User: What surface does the nanobody cover on this tetratricopeptide repeat-containing protein from Archangiaceae?

Target sequence: MRGRQRRTLDDLLREADLRENDGIFLRATALWKWALWLEPKRTELHERLASTYERMDLRIEAREHLRKAASHYTILGDVDRLVRTMERLQVLSPGK

Starting nanobody: EVQLVESGGGLVQAGGSLRLSCVASGITIKDDFMAWYRQPPGNERDWVATILNENTYYADSVKGRFTVSRDNAKNTLYLQMNSLEPEDTATYYCWDVDTDIWGQGTLVTVSS

Predicted starting complex, target first:
């Protein structure tokens, strides 16, 4: 039974949402990172981090987390999420 | 200087084949997360294919006709395009997602 650890993770995720909604972005990113440390396979948390970094106008950090998410979706074979994540990456990389 | 340079584009009749090359210099692309995109005239860039290690994925519109591969000895990414259709007409770009470097593109024109 991993109830205690799952409750702790749920508490981190809930607080991260609250801090992000309050505009306390650095705290929110720290909480998302803690949640990732506890459960590294939670790929959607990289997407949450990227969104928060985008709100902070930190494009390099946002891009790095989207790249990690896309890598993981490629390994998992989740083509729908891969394509959506690649589109977000392309937007942050103007290239042309 | 770090560059990706696409080549192999040209004019081909429907049903034909082309192989595009993307030669990297200034970086080593071995095991890098790479993609092919294409931009039809007057449209936005569309995803074509992705490669990471042994994993390859393709857009539905090209699946079964296009194959992405990599030659580490030549530091080159390839796109083999078979059974070409007029709808495949576009400028094709390679993108190293890990380093965020795009090539300048190579034009493929498929005539009826």
């Amino acid at each position: 039974m991993r109830g205690r650890q799952r409750r702790t993770l749920d508490d981190l995720l809930r607080e991260a949402d609250l801090r992000e909604n309050d505009g306390i972005f650095l705290r929110a990113t720290a909480l998302w990172k803690w949640a990732l440390w506890l459960e590294p396979k939670r790929t959607e948390l990289h997407e949450r981090l990227a969104s928060t970094y985008e709100r902070m106008d930190l494009r390099i950090e946002a891009r790095e987390h989207l790249r990690k998410a896309a890598s993981h979706y490629t390994i998992l074979g989740d083509v729908d999420r891969l394509v959506r994540t690649m589109e977000r990456l392309q937007v942050l990389s103007p290239g042309k | 200087e770090v560059q990706l340079v696409e080549s192999g584009g040209g004019l081909v009749q429907a049903g034909g084949s082309l192989r595009l090359s993307c030669v990297a210099s200034g970086i080593t692309i071995k095991d890098d997360f790479m993609a092919w995109y294409r931009q039809p005239p007057g449209n936005e860039r569309d995803w074509v294919a992705t490669i990471l290690n042994e994993n390859t994925y393709y857009a539905d519109s090209v699946k079964g006709r296009f194959t992405v591969s990599r030659d580490n000895a030549k530091n080159t990414l390839y796109l083999q395009m078979n059974s070409l259709e007029p709808e495949d007409t576009a400028t094709y770009y390679c993108w190293d997602v890990d380093t965020d470097i795009w090539g300048q593109g190579t034009l493929v024109t498929v005539s009826s």

Advisor: It covers a mostly helical face near the target's C-terminal end. The target's Ala70, Thr74, Val79, Leu82, Val83 and Met86 form a largely nonpolar patch, bordered by Arg63, Arg67, Ser71, Gln90 and Ser93. All three CDR loops and part of the framework make contact. Numbering is sequential along each chain, with no antibody scheme. Every structure and outcome here is a model's prediction, untested by experiment.

User: What does Phe33Met do in the first round?

Advisor: It is expected to be a stronger binder and becomes the working design. In CDR1, phenylalanine lies against the target's Ala70, Ser71 and Met86, while methionine keeps only the first two. A flexible chain may settle against this helix more easily than a rigid ring.

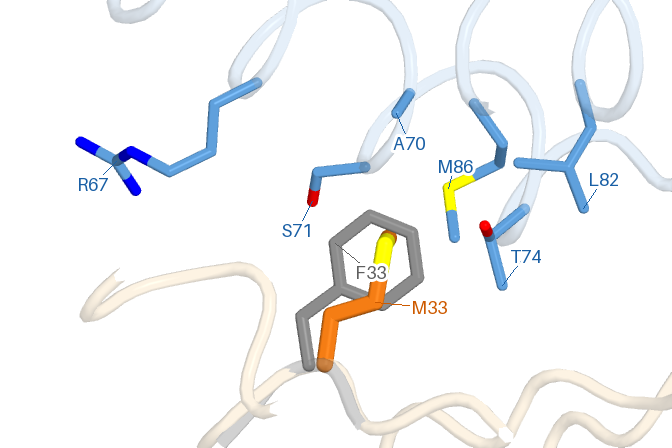
Phe33Met near the target's Ala70, Ser71 and Met86, with the old side chain gray, the new one orange and target residues blue. Each close-up shows one of several predicted models, with close polar atoms joined by dashes; the text follows the consensus of the predictions, so the two can differ.

User: What about Met33Asn+Asp98Trp?

Advisor: The pair scores far below the working design, with no reliable binding mode. It puts a polar amide by the target's Ala70 and removes the acid in CDR3 that pairs with the target's Arg67. Either mutation could be responsible.

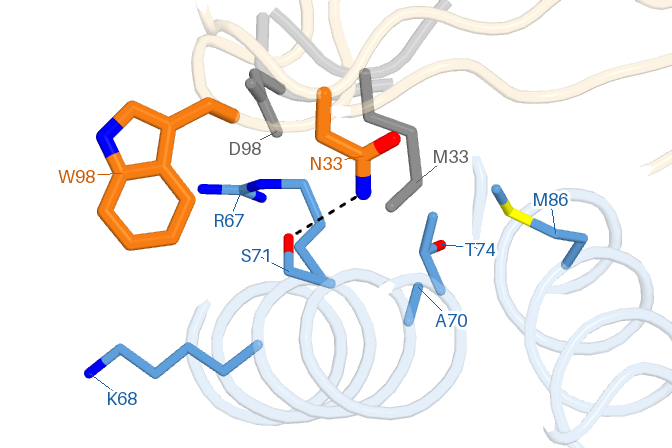
Met33Asn+Asp98Trp with the target's Arg67, Ala70 and Ser71.

User: And Asn55Asp, in CDR2?

Advisor: A much weaker binder is expected, and the model cannot place it with confidence. Asparagine only grazes the target's Thr74 and Ile75. Aspartate is nearly the same shape, so the likely cost is a charge beside that uncharged surface.

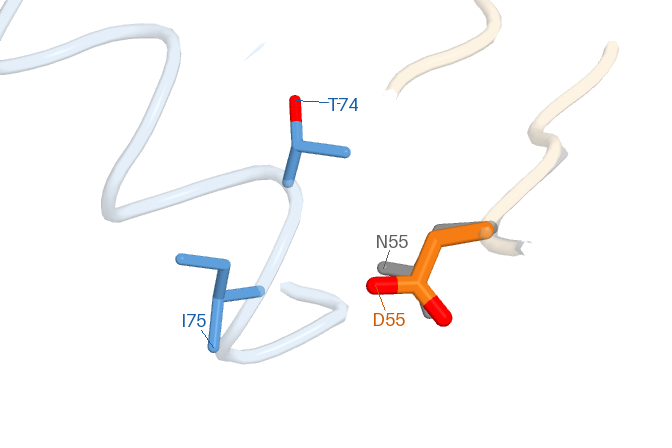
Asn55Asp beside the target's Thr74 and Ile75.

User: How does Tyr57Lys fare?

Advisor: It scores below the working design. This CDR2 tyrosine hydrogen-bonds to the backbone of the target's Thr74 and rests on Thr74, Gly77, Val79 and Leu82. Lysine loses the bond and the Val79 contact, and the binder's Thr50 and Leu52 each lose a contact too. Poorer coverage of the patch may explain the drop.

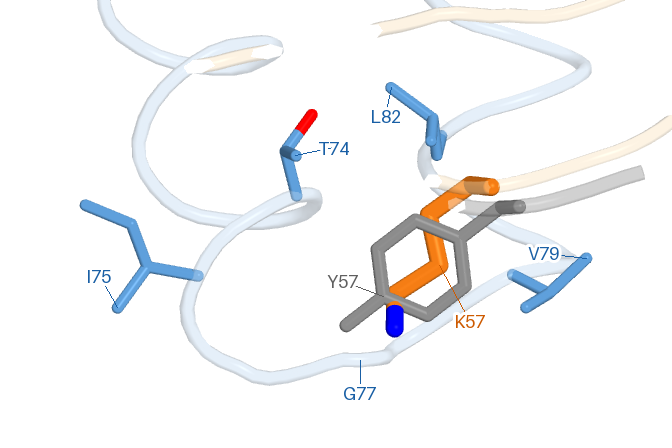
Tyr57Lys with the target's Thr74, Gly77, Val79 and Leu82.

User: What happens with Asp100Thr?

Advisor: It is expected to bind far more weakly. In CDR3, Asp100 forms a salt bridge with the target's Arg63 and a hydrogen bond with Ser93. Threonine yields no dependable pose, perhaps because its short, branched side chain cannot reach across to these partners.

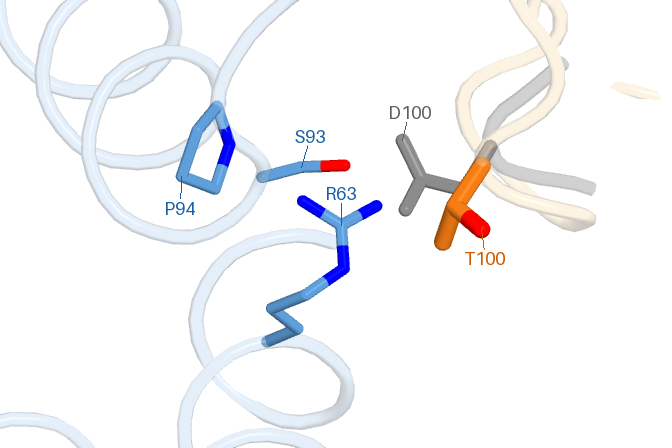
Asp100Thr near the target's Arg63 and Ser93.

User: And Asp100Asn?

Advisor: This also scores far below the working design, and its placement is uncertain. Asparagine keeps aspartate's size but drops its charge, which suggests that a side chain this short relies on attraction to the target's Arg63.

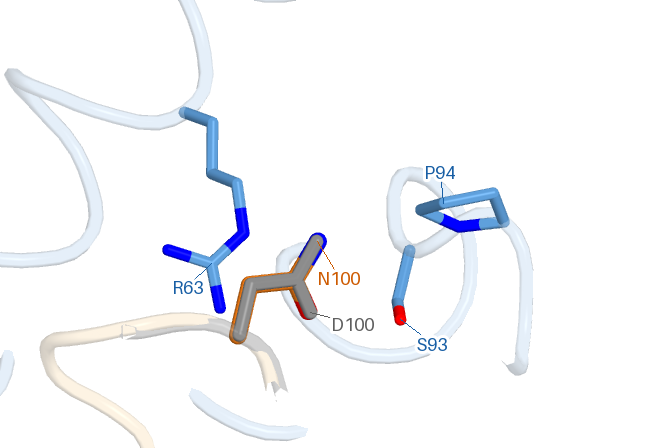
Asp100Asn laid onto the earlier design's pose, near the target's Arg63 and Ser93.

User: What does Asn55Ala do?

Advisor: It scores about level with the working design and is not kept. Alanine still brushes the target's Thr74, though no longer Ile75. The asparagine's amide seems to contribute little.

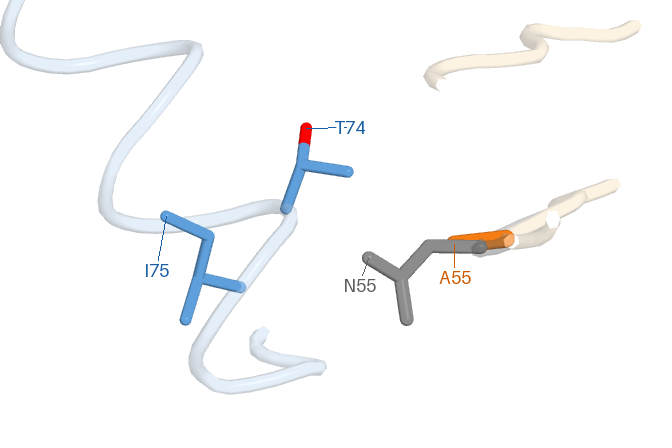
Asn55Ala beside the target's Thr74 and Ile75.

User: How about Met33Tyr+Val97Glu?

Advisor: Together they are expected to make a much weaker binder, with no trustworthy pose. In CDR3, Val97 leans on the target's Met86 and bonds to Arg63 through its backbone. Glutamate could bury a charge there, or tyrosine could crowd the target's Ala70 and Ser71. This round cannot separate the two.

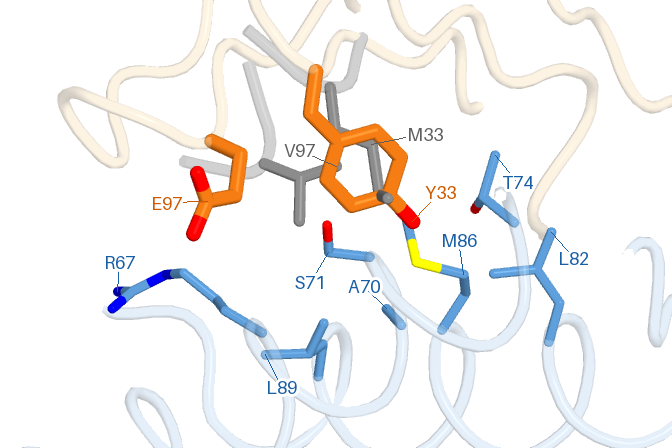
Met33Tyr+Val97Glu with the target's Ala70, Ser71 and Met86.

User: What comes of Tyr57Trp?

Advisor: It scores far below the working design, and the model finds no convincing arrangement. The double ring may be too bulky for the space tyrosine fills between the target's Thr74 and Val79.

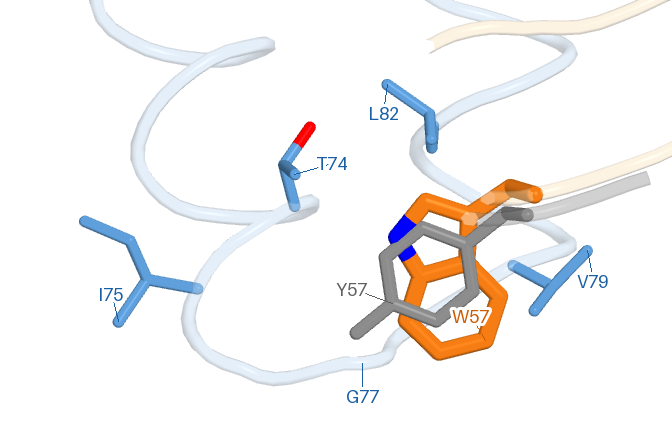
Tyr57Trp with the target's Thr74, Gly77 and Val79.

User: And Met33Ile+Asp98Ile?

Advisor: The expectation is a far weaker binder, again without a settled pose. Isoleucine branches near the backbone, which may fit poorly against the target's Ala70, and at 98 it offers Arg67 no polar partner. Neither explanation is tested alone.

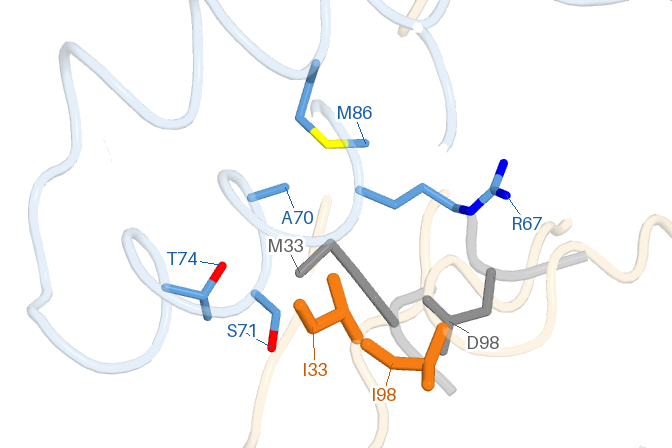
Met33Ile+Asp98Ile with the target's Arg67, Ala70 and Ser71.

User: What does Leu52Phe change?

Advisor: It scores about the same, so leucine stays. Both side chains reach from CDR2 to the target's Ser71 and Thr74. The ring appears to have room but finds no new partner.

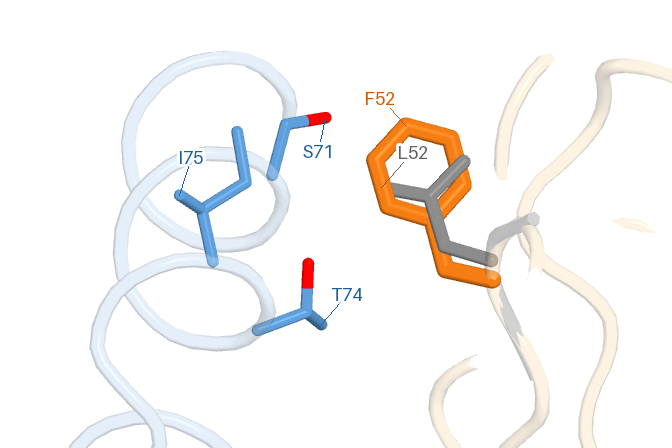
Leu52Phe against the target's Ser71 and Thr74.

User: How does Tyr57Leu turn out?

Advisor: It is expected to be a much stronger binder and becomes the working design. Leucine gives up tyrosine's backbone hydrogen bond and its contacts with the target's Thr74 and Leu82, keeping Gly77 and Val79. Elsewhere, the binder's Tyr37 gains a hydrogen bond to the target's Gln90 and Asn55 settles on Ile75, while the binder's Trp102 loses its bond to Ser93. A compact nonpolar side chain may let the whole nanobody seat better.

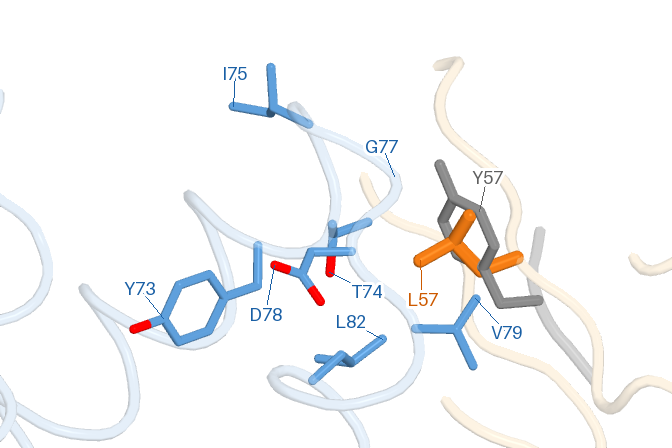
Tyr57Leu with the target's Thr74, Gly77, Val79 and Leu82.

User: What about Trp95Ser, in CDR3?

Advisor: It scores below the new working design. Tryptophan spans the target's Met86, Leu89 and Gln90, whereas serine makes no lasting contact. The binder's Tyr37 and Trp47 pick up contacts with Met86, but apparently cannot replace the broad ring.

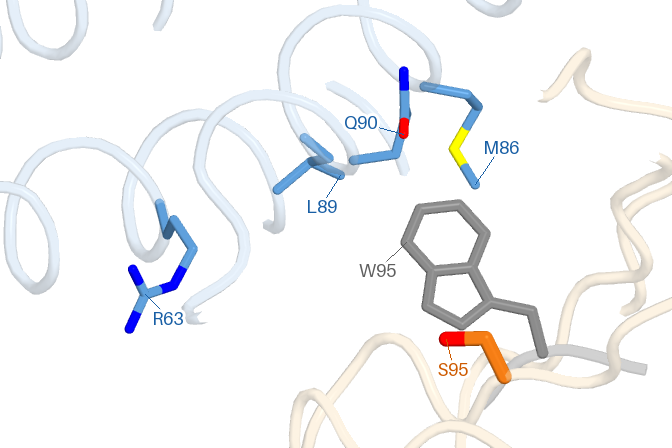
Trp95Ser with the target's Met86, Leu89 and Gln90.

User: And Thr50His+Trp95Asp?

Advisor: This pair is expected to be a far weaker binder, and no pose is reliable. In CDR2, histidine brings extra bulk where threonine touches the target's Leu82, while aspartate puts a charge by Met86. Losing tryptophan probably contributes, given the serine result, but the share is unknown.

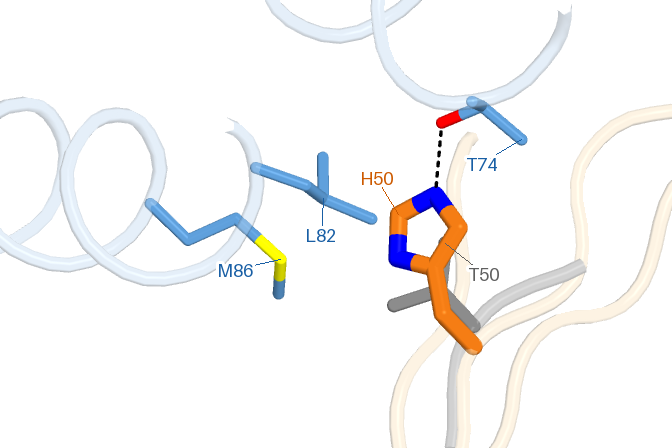
Thr50His with the target's Thr74, Leu82 and Met86.

User: What does Thr50Ala do?

Advisor: It scores roughly even and is not carried forward. Alanine hardly reaches the target's Leu82, but the binder's Met33 takes up that contact, while Val97 loses its hold on the target's Arg63 and Met86. Gains and losses may cancel.

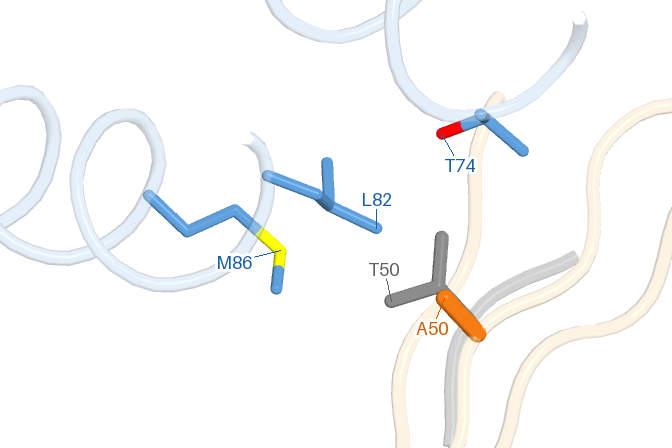
Thr50Ala near the target's Leu82 and Met86.

User: How does Leu57Arg+Asp100His fare?

Advisor: It is expected to bind about as well, so the working design stands. Arginine keeps leucine's contacts, adds the target's Thr74 and Leu82, and hydrogen-bonds to the backbones of Thr74 and Ile75. Histidine still touches the target's Arg63 but loses the salt bridge and the bond to Ser93. One mutation may offset the other, though neither is isolated.

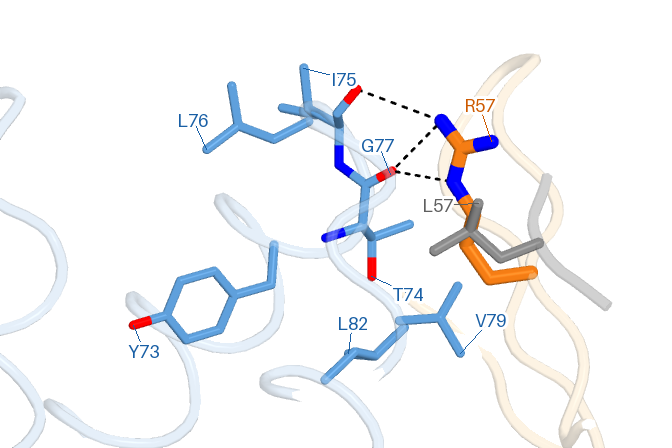
Leu57Arg with the target's Thr74, Ile75, Val79 and Leu82.

User: And Leu52Asn+Asp100Gln?

Advisor: These score on a par with the working design and are not kept. Asparagine replaces leucine's packing on the target's Ser71 with a hydrogen bond. Glutamine bonds to the target's Arg63 and Ser93 without a charge, perhaps because it reaches farther than asparagine at 100. In this setting, the salt bridge looks replaceable.

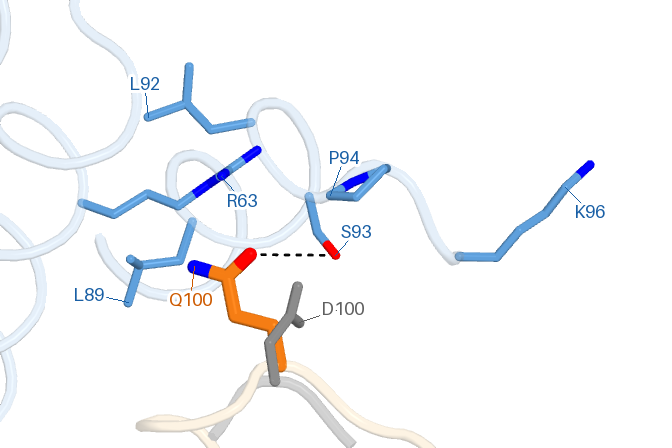
Asp100Gln with the target's Arg63 and Ser93.

User: What happens with Asn55Met?

Advisor: A weaker binder is expected. Methionine touches the target's Ile75 just as asparagine does, and the binder's Leu52 gains a contact with Thr74. The contacts do not explain the decline.

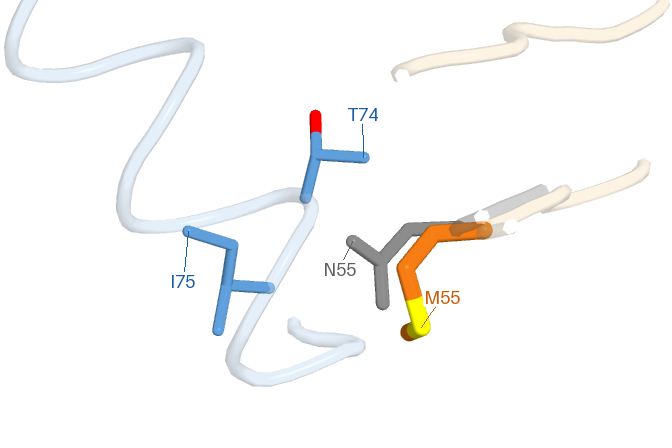
Asn55Met beside the target's Thr74 and Ile75.

User: What about Thr56Ile+Asp98Gln?

Advisor: The pair scores above the working design and replaces it. Position 56, in CDR2, has no stable target contact before or after. Glutamine gives up the salt bridge and only skims the target's Arg67. The binder's Trp47 gains the target's Met86 and Leu52 gains Ile75, while the binder's Val97 loses its contacts. A shift in seating may be the benefit, but neither mutation can be credited alone.

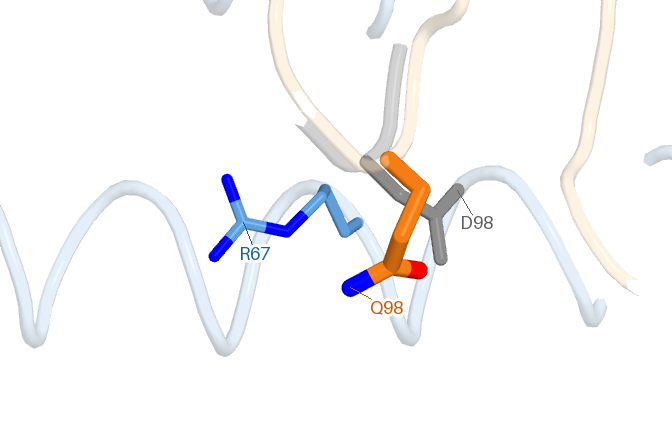
Asp98Gln beside the target's Arg67.

User: Which design is best overall?

Advisor: The one carrying Phe33Met+Thr56Ile+Tyr57Leu+Asp98Gln. It is expected to be a much stronger binder than the starting nanobody, and its interface is predicted with confidence.

Final sequence: EVQLVESGGGLVQAGGSLRLSCVASGITIKDDMMAWYRQPPGNERDWVATILNENILYADSVKGRFTVSRDNAKNTLYLQMNSLEPEDTATYYCWDVQTDIWGQGTLVTVSS

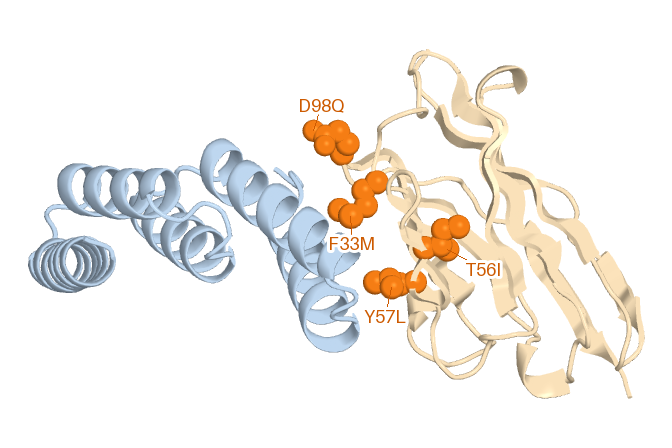
The whole final complex, with the target pale blue, the binder pale orange and side chains that differ from the start as orange spheres.

User: So what does this target want from a binder?

Advisor: The predictions favor well-fitted nonpolar side chains over the central patch. On the binder, that means flexible Met33 against the target's Ala70, compact Leu57 over Gly77 and Val79, and broad Trp95 across Met86 and Gln90. The framework's Trp47 covers the target's Val79, Val83 and Met86, with Tyr37 and Trp102 meeting Gln90, though none of these three binder positions is varied.

At the edge, they favor a partner for the target's Arg63 and Ser93 at binder position 100: aspartate, or possibly glutamine or histidine, each tolerated alongside another mutation. The salt bridge to the target's Arg67 appears dispensable. Binder position 50 accepts threonine or alanine, 52 accepts leucine or phenylalanine, and 55 does best small and neutral.

The predictions argue against aspartate or methionine at 55, lysine or tryptophan at 57, serine at 95, and threonine or asparagine at 100. Throughout, they seem to reward how the nanobody fits as a whole more than the extra contacts of any one side chain.